Substitutions in a minibinder against a PadR family regulator

The site posed a mixed chemical problem: exposed tyrosines and small nonpolar residues lay among several arginines, a lysine and an aspartate. A binder had to cover the nonpolar surface while accommodating the charges around it. The target was a PadR family transcriptional regulator from Streptomycetaceae, possibly one domain of the full protein. All structures and binding outcomes here were computed, and none was measured.

Target sequence: MEETSAPRAQWLRGVLDMCLLALMAEAPIYGYEMAVRLGEVGLDVADGSIYPALARLRKRQLVEVERRTGGGGPARTYYRPSAAGFQMLRSWTRDWNEFATSIGSIVTRTAGKES

Starting binder: SLSPEDQAEILAAFLPFLEKPGLTDEDVDAAFEAGMRVARRLLGLPSESDPPTEEQFDEQEEVFEVLREELERQ

Folding the sequences together gives this model.
């Protein structure tokens, strides 16, 4: 498989903040875990891409952070949505679903017009 | 931890992207990308194309916090 699909990587950069916020909403999570989770669904991101997204989410006060010492391991910064973050996630998810449906209505219909 | 000279080198790569009013997300992305690239080199971490280990992520996260605080000073 190709190392990186340029269109997919470019598309992910536009929605990365939403994806990270969604992962945080499932349970408090730290940066490495977010990168692993994205990779598990085929959304590989360079380390440099996740850090600007985390900075944006913190600047907008859409996340809360807690430094935790886990079970004898090193301390890590855990992220979870703030109240505003949960509201933004709902709005972003709705907007994304509408956008994806619109795009699908065009590209699926075009692909189905073989005759 | 990084020496003052190492921190200065990281900041020298980071700050130029922020030297304007009305910063865009692209400016902030470029600043972090440049700063973290220098930091990874100074910490002896693998290139951006190689997935880092959990411990390497932890090291990068400490640098990220320094750069984030500097961004807020701008």
């Amino acid at each position: 498989m190709e190392e990186t699909s340029a269109p997919r990587a470019q598309w992910l950069r536009g929605v990365l903040d939403m994806c990270l916020l969604a992962l945080m909403a499932e349970a408090p999570i730290y940066g490495y875990e977010m990168a692993v989770r994205l990779g598990e669904v085929g959304l590989d991101v360079a380390d440099g891409s996740i850090y600007p997204a985390l900075a944006r989410l913190r600047k907008r006060q859409l996340v809360e952070v807690e430094r935790r010492t886990g079970g004898g391991g090193p301390a890590r910064t855990y992220y979870r949505p703030s109240a505003a973050g949960f509201q933004m996630l709902r709005s972003w998810t709705r907007d994304w679903n509408e956008f994806a449906t619109s795009i699908g209505s065009i590209v699926t219909r075009t692909a189905g017009k073989e005759s | 931890s990084l020496s003052p000279e190492d921190q200065a080198e990281i900041l020298a790569a980071f700050l130029p992207f922020l030297e304007k009013p009305g910063l865009t997300d692209e400016d902030v992305d470029a600043a972090f990308e440049a700063g973290m690239r220098v930091a990874r080199r100074l910490l002896g971490l693998p290139s951006e194309s190689d997935p880092p280990t959990e411990e390497q992520f932890d090291e990068q996260e400490e640098v990220f916090e320094v750069l984030r605080e500097e961004l807020e000073r701008q």

The 74-residue binder faced the target mainly with its second and third helices. Each variant was made from the running best and compared with it.

1. E61D was predicted to be strongly favorable for binding the target. In helix 3 of the binder, Glu61 had only grazed the target's Tyr51, Thr77 and Tyr79. Asp61 packed against Tyr51 and formed a hydrogen bond with it. Shortening the side chain by a methylene probably placed the carboxylate where the tyrosine could reach it. This variant became the running best.

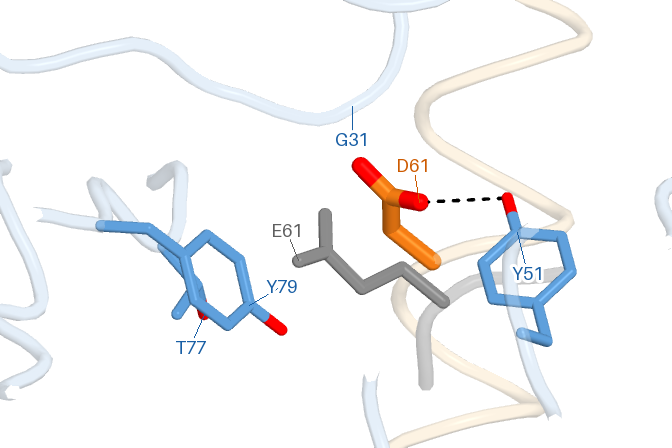
E61D, with the old side chain in gray, the new one in orange, and target residues Gly31, Tyr51, Thr77 and Tyr79 in blue. Here and below, any dashes link polar atoms that lie close in one sampled model; the text goes by what most predictions agree on, which may be fewer bonds.

2. After D61K, the binder was predicted to hold the target far more loosely than the running best did. Asp61 had bonded to the target's Tyr51, whereas with lysine no reliable bound arrangement emerged. A long cationic side chain was presumably a poor replacement for a short hydrogen-bond acceptor, particularly on an arginine-rich surface. Asp61 was kept.

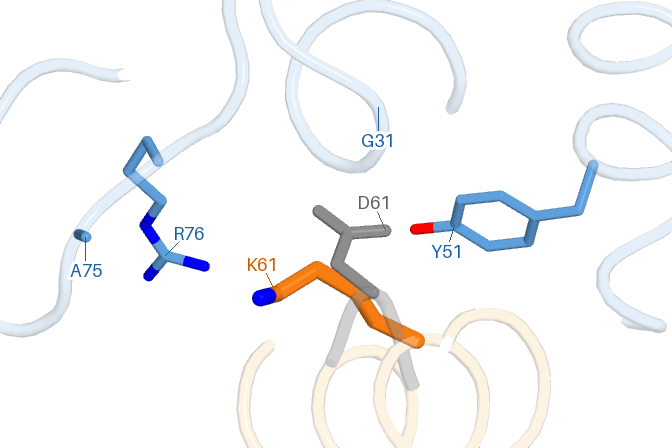
D61K, shown with target residues Gly31, Tyr51, Ala75 and Arg76.

3. Given D61A, predicted binding dropped sharply. Ala61 lost the hydrogen bond to the target's Tyr51 and scarcely reached the ring, and a salt bridge gained between binder Glu62 and target Arg67 did not compensate. Smallness alone therefore seemed not to explain the advantage of aspartate over glutamate; its polar group appeared to matter too. Alanine was not adopted.

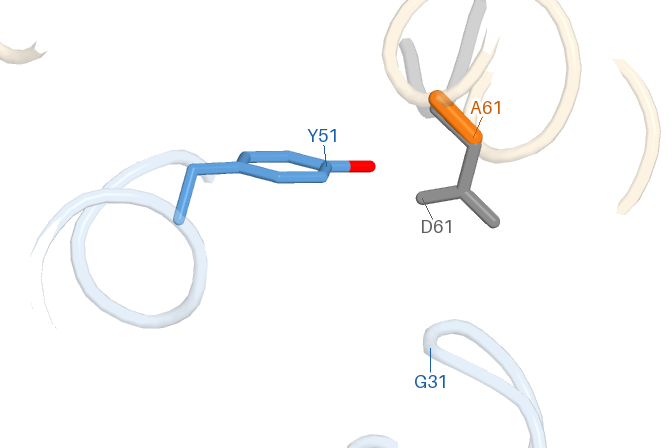
D61A, shown with target residues Gly31 and Tyr51.

4. In the F64I variant, modelled recognition of the target was much poorer. Phe64, on binder helix 3, had rested against the target's Tyr51, Leu54 and Ala55, but the isoleucine variant could not be placed on the target with confidence. Isoleucine is also hydrophobic, so the likely problem was shape: a shorter, β-branched side chain could not cover the same patch as a flat ring. Phe64 stayed.

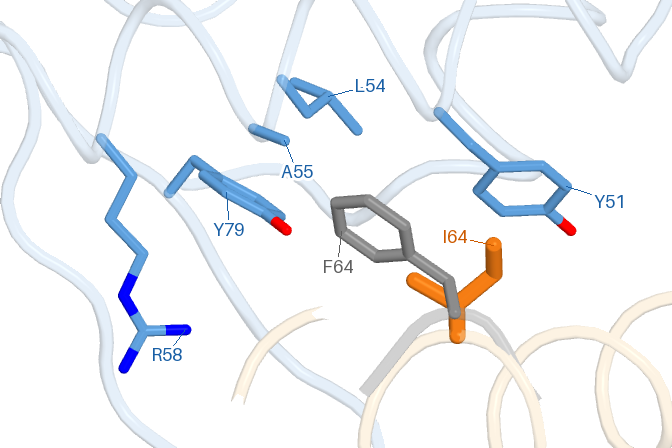
F64I, shown with target residues Tyr51, Leu54, Ala55, Arg58 and Tyr79.

5. The Q60W variant was expected to bind about as strongly as the running best. Gln60, in binder helix 3, had packed on the target's Tyr51. Tryptophan kept that contact and spread onto Ala46, Asp47 and Gly48. The extra coverage brought no evident benefit, perhaps because this small, partly charged loop offered an indole little to bury against. Gln60 was retained.

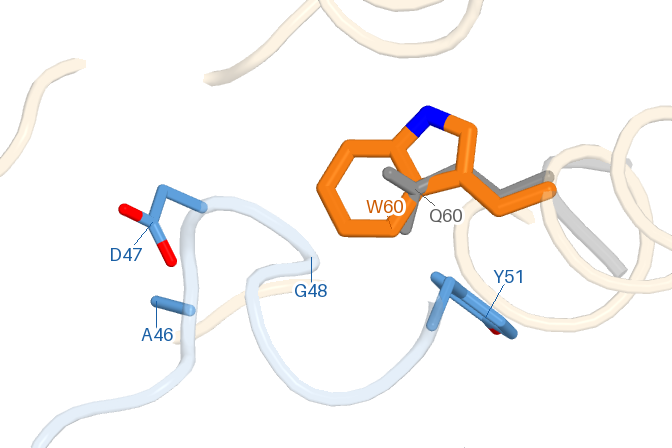
Q60W, shown with target residues Ala46, Asp47, Gly48 and Tyr51.

6. For the E65D variant, the computed affinity held steady. Glu65, on binder helix 3, had formed a salt bridge with the target's Arg58, and the shorter Asp65 paired with Arg67 instead. Elsewhere, binder Asp25 left target Lys59 and settled against Arg56. With alternative arginines within reach, either length of acid apparently served at position 65. The running best was unchanged.

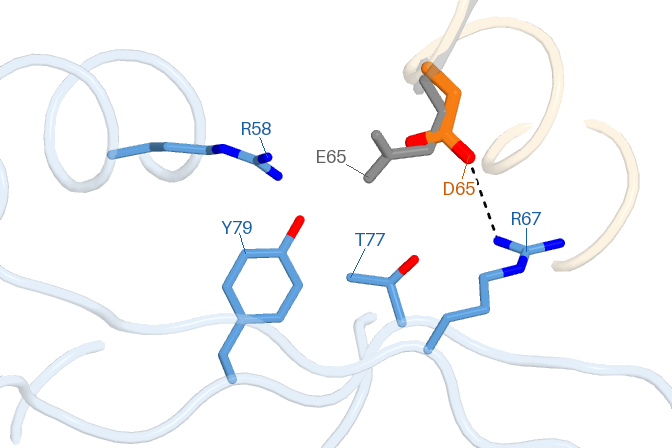
E65D, shown with target residues Arg58, Arg67, Thr77 and Tyr79.

7. F57V was unfavorable for predicted binding. Phe57, in binder helix 3, had filled a hydrophobic patch formed by the target's Gly31, Tyr32, Ala35, Ile50 and Tyr51. Val57 instead touched Tyr30, Tyr32 and Arg76, and the binder shifted on the target. Binder Glu54 lost its hydrogen bond to Tyr30, while binder Glu48 came near the like charge of target Asp44. Valine was probably too short to anchor the helix in that patch, and it was discarded.

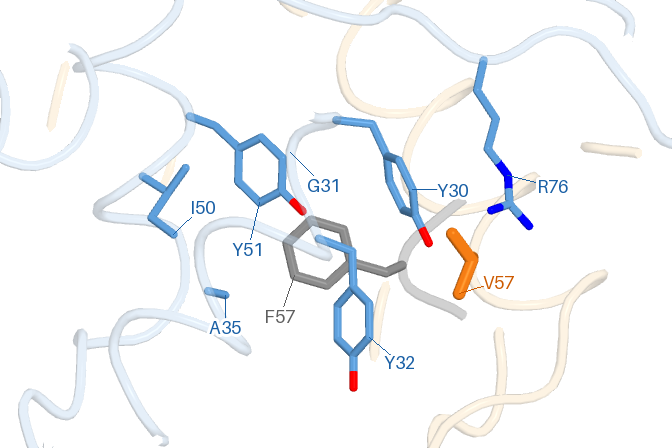
F57V, shown with target residues Tyr30, Gly31, Tyr32, Ala35, Ile50, Tyr51 and Arg76.

8. After R40E, the modelled binder held the target more loosely than the running best did. Arg40, in binder helix 2, had lain against the target's Asp47, whereas Glu40 found no lasting partner. The hydrogen bond from binder Asp61 to target Tyr51 also disappeared. Putting an acid beside Asp47 plausibly turned attraction into repulsion and disturbed the neighboring interface. Arg40 was kept.

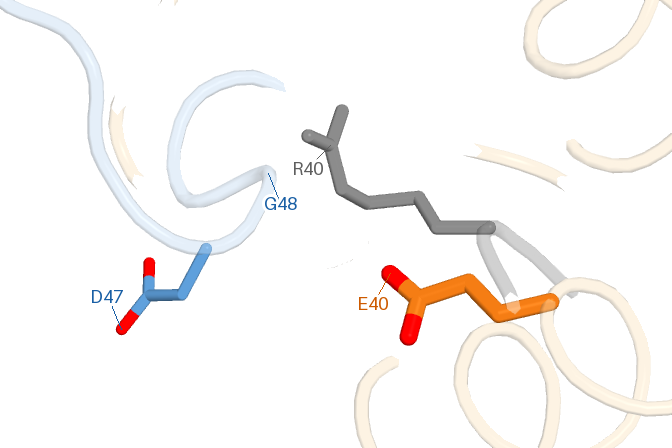
R40E, shown with target residues Asp47 and Gly48.

9. Given D58I, predicted binding stayed level. Asp58, in binder helix 3, gave up its salt bridge with the target's Arg76, and isoleucine packed on Pro74 instead. The nonpolar contact may have offset the lost ion pair, or that pair may have mattered little because binder Glu54 also paired with Arg76. The substitution was not carried forward.

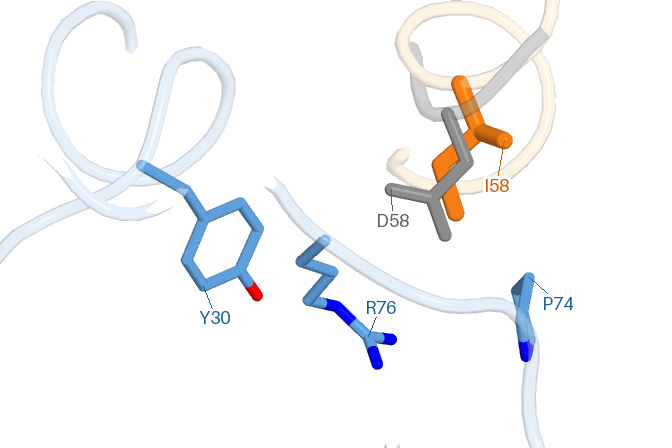
D58I, shown with target residues Tyr30, Pro74 and Arg76.

10. In the E65N variant, computed recognition of the target was far poorer. The salt bridge from binder Glu65 to target Arg58 vanished, and Asn65 only brushed Arg67 and Thr77. The binder also lost the bond from Asp61 to Tyr51 and the pairing of Asp25 with Lys59. Since the similarly sized aspartate had been tolerated, the missing negative charge was the likeliest cause. Glu65 remained.

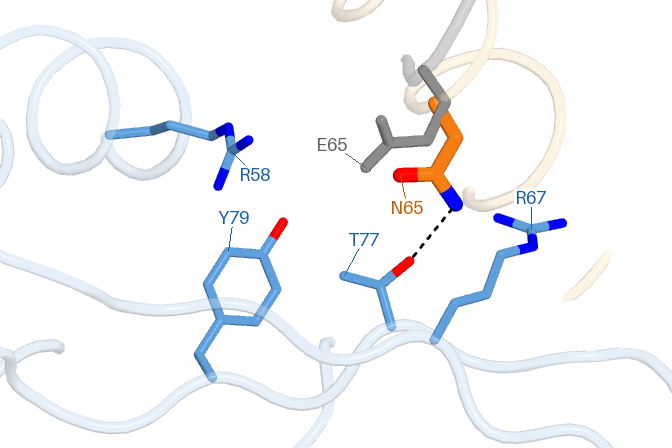
E65N, shown with target residues Arg58, Arg67, Thr77 and Tyr79.

11. The E54W variant was predicted to bind less strongly. Glu54, early in binder helix 3, had hydrogen-bonded to the target's Tyr30, packed on Tyr32 and Arg76, and formed a salt bridge with Arg76. Tryptophan kept only the packing on Tyr32. Binder Glu65 gained a hydrogen bond to target Thr77, but Asp61 lost its bond to Tyr51. Aromatic bulk apparently could not replace a carboxylate that suited both a hydroxyl and a guanidinium group, so Glu54 stayed.

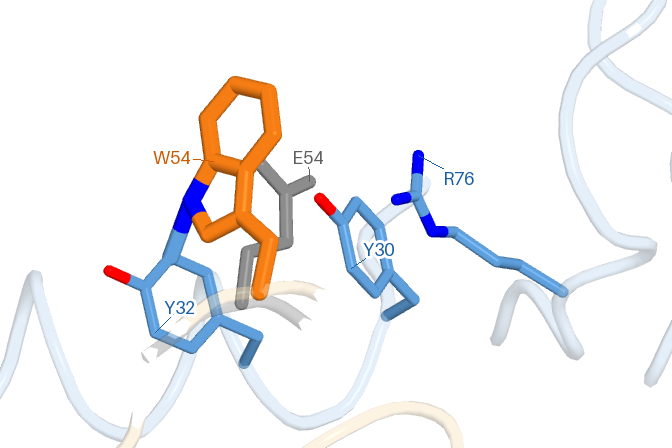
E54W, shown with target residues Tyr30, Tyr32 and Arg76.

12. For the F57M variant, the predicted affinity improved. Met57 kept phenylalanine's contacts with the target's Gly31, Tyr32, Ile50 and Tyr51 but no longer touched Ala35, and binder Glu54 stopped packing on target Arg76. The contacts alone did not explain the gain. Methionine may have supplied the reach that valine lacked while fitting the patch more easily than a rigid ring. This variant became the running best.

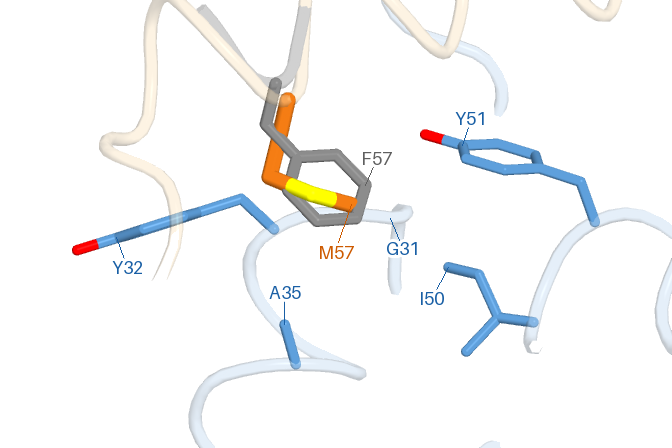
F57M, shown with target residues Gly31, Tyr32, Ala35, Ile50 and Tyr51.

13. D61P was strongly unfavorable in the prediction. In the running best, binder Asp61 hydrogen-bonded to the target's Tyr51 through both its side chain and its backbone. With proline, the way the binder sat on the target became uncertain. Proline has neither a carboxylate nor a backbone NH, and it may also have distorted helix 3. Asp61 was retained.

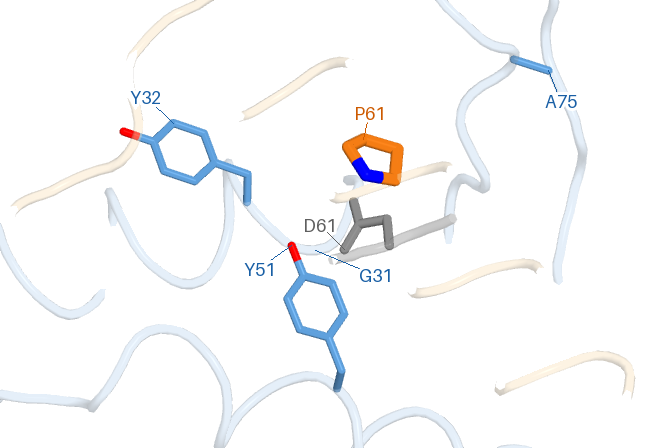
D61P, shown with target residues Gly31, Tyr32, Tyr51 and Ala75.

14. After P51Q, the binder was expected to hold the target about as tightly as the running best did. Binder Pro51, in the loop before helix 3, had made no persistent contact, and glutamine only skimmed the target's Ala35 and Val36. Elsewhere, binder Glu54 regained its packing on Arg76 and Asp25 lost its salt bridge with Lys59. The position seemed too peripheral to matter much, and proline was kept.

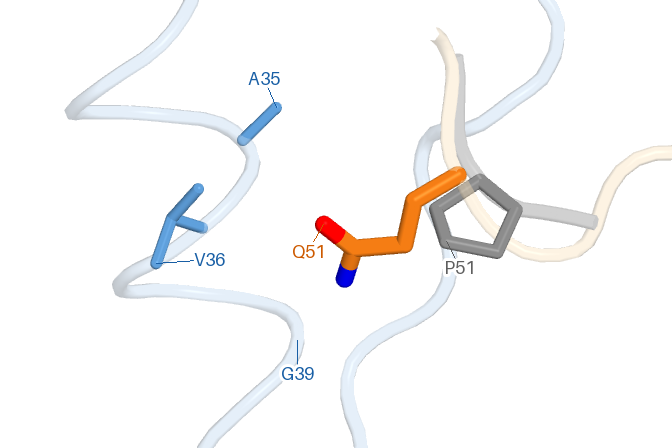
P51Q, shown with target residues Ala35, Val36 and Gly39.

15. Given R68W, predicted binding rose. Arg68, toward the end of binder helix 3, had pressed against the target's Arg58, bringing like charges together. Trp68 packed on Ala55, Arg58 and Lys59. Binder Val28 also gained contact with Lys59, and Phe64 with Arg58. The substitution probably both relieved repulsion and laid a broad ring against the aliphatic portions of the basic side chains, although these effects were not separated. It was carried forward in the running best.

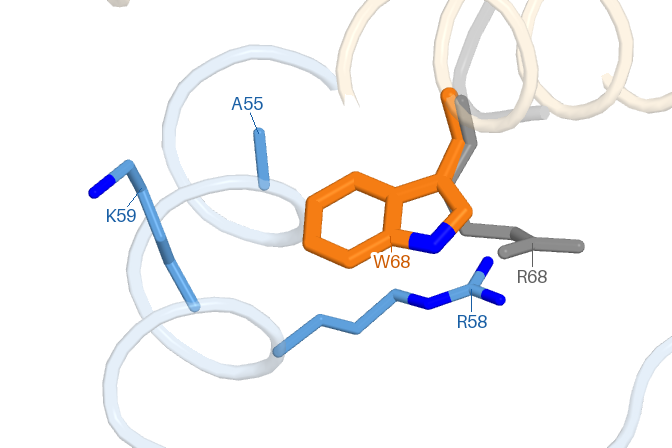
R68W, shown with target residues Ala55, Arg58 and Lys59.

16. In the F64Y variant, modelled recognition of the target was poorer. Binder Phe64 had by now packed on the target's Tyr51, Leu54, Ala55 and Arg58, but Tyr64 touched only Tyr51. Binder Phe32 lost contact with Ala55, and Asp29 switched from Arg56 to Lys59. New bonds from binder Asp61 to Arg67 and the Thr77 backbone did not make up the difference. The added hydroxyl probably fitted poorly in this nonpolar patch, which, taken with the isoleucine result, suggested a preference for a plain phenyl ring. Phe64 was kept.

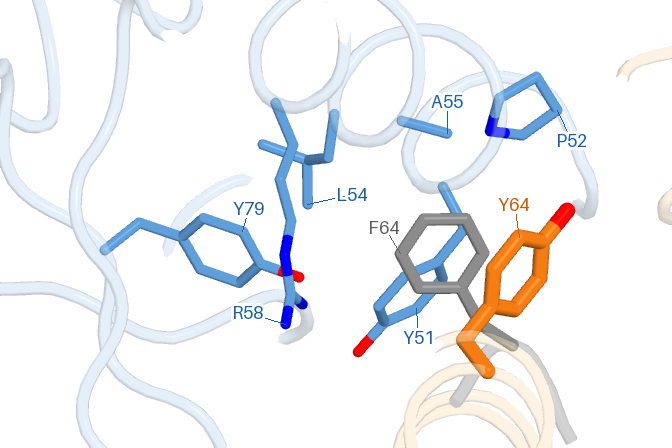
F64Y, shown with target residues Tyr51, Pro52, Leu54, Ala55, Arg58 and Tyr79.

17. The D50E variant was predicted to bind as strongly as the running best. In the binder loop before helix 3, aspartate and glutamate alike made only glancing contact with the target's Ala46. Lengthening a largely unengaged acid apparently changed little, and Asp50 stayed.

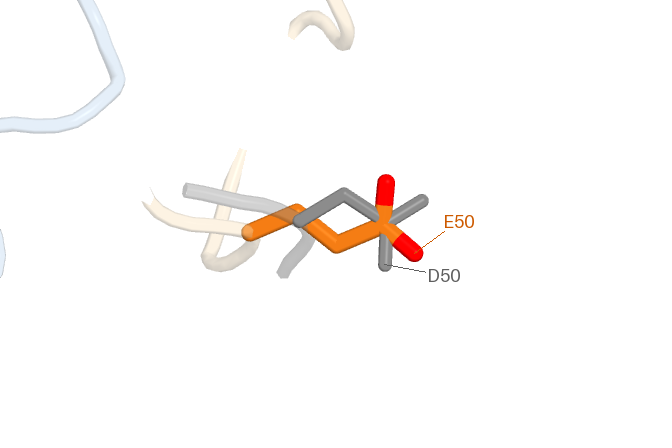
D50E, with no target residue near enough to be drawn.

The best design overall carried E61D, F57M and R68W. It was predicted to bind far better than the starting binder, and its interface was modelled with confidence.

Final binder: SLSPEDQAEILAAFLPFLEKPGLTDEDVDAAFEAGMRVARRLLGLPSESDPPTEEQMDEQDEVFEVLWEELERQ

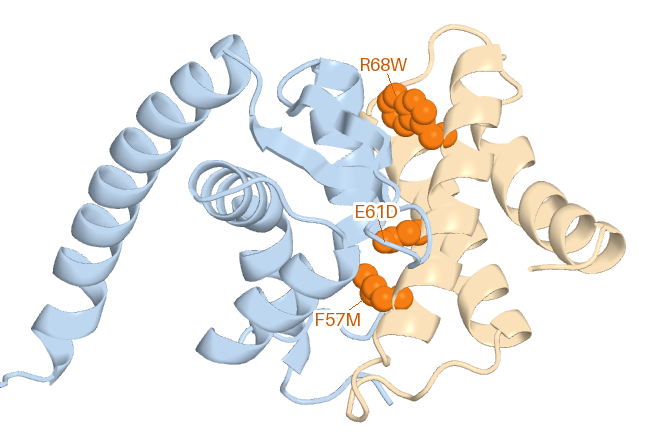
The whole final complex, with the target in pale blue, the binder in pale orange, and side chains that differ from the start as orange spheres.

The predictions favored a binder whose third helix surrounded the target's Tyr51 and engaged the nearby arginines. Binder position 61 needed a short acid to hydrogen-bond with that tyrosine, and glutamate, alanine, lysine and proline all fared much worse. Position 57 called for a long hydrophobic side chain against Gly31, Tyr32, Ile50 and Tyr51, with methionine ahead of phenylalanine. Position 64 favored phenylalanine over Leu54 and Ala55, and position 68 favored tryptophan against Ala55, Arg58 and Lys59. Binder Phe32 and Met36 added nonpolar packing from helix 2, but were not varied.

Around this core, the predictions favored matched charges: glutamate at binder position 54 for the target's Tyr30 and Arg76, either acid at 65 for Arg58 or Arg67, and arginine at 40 beside Asp47. Binder positions 50, 51, 58 and 60 tolerated the substitutions tried without gaining from them. The choices to avoid, as modelled, were β-branched residues at 57 or 64, a hydroxyl on the ring at 64, loss of the acid at 54, 61 or 65, and like charges facing the target's Asp47 or Arg58.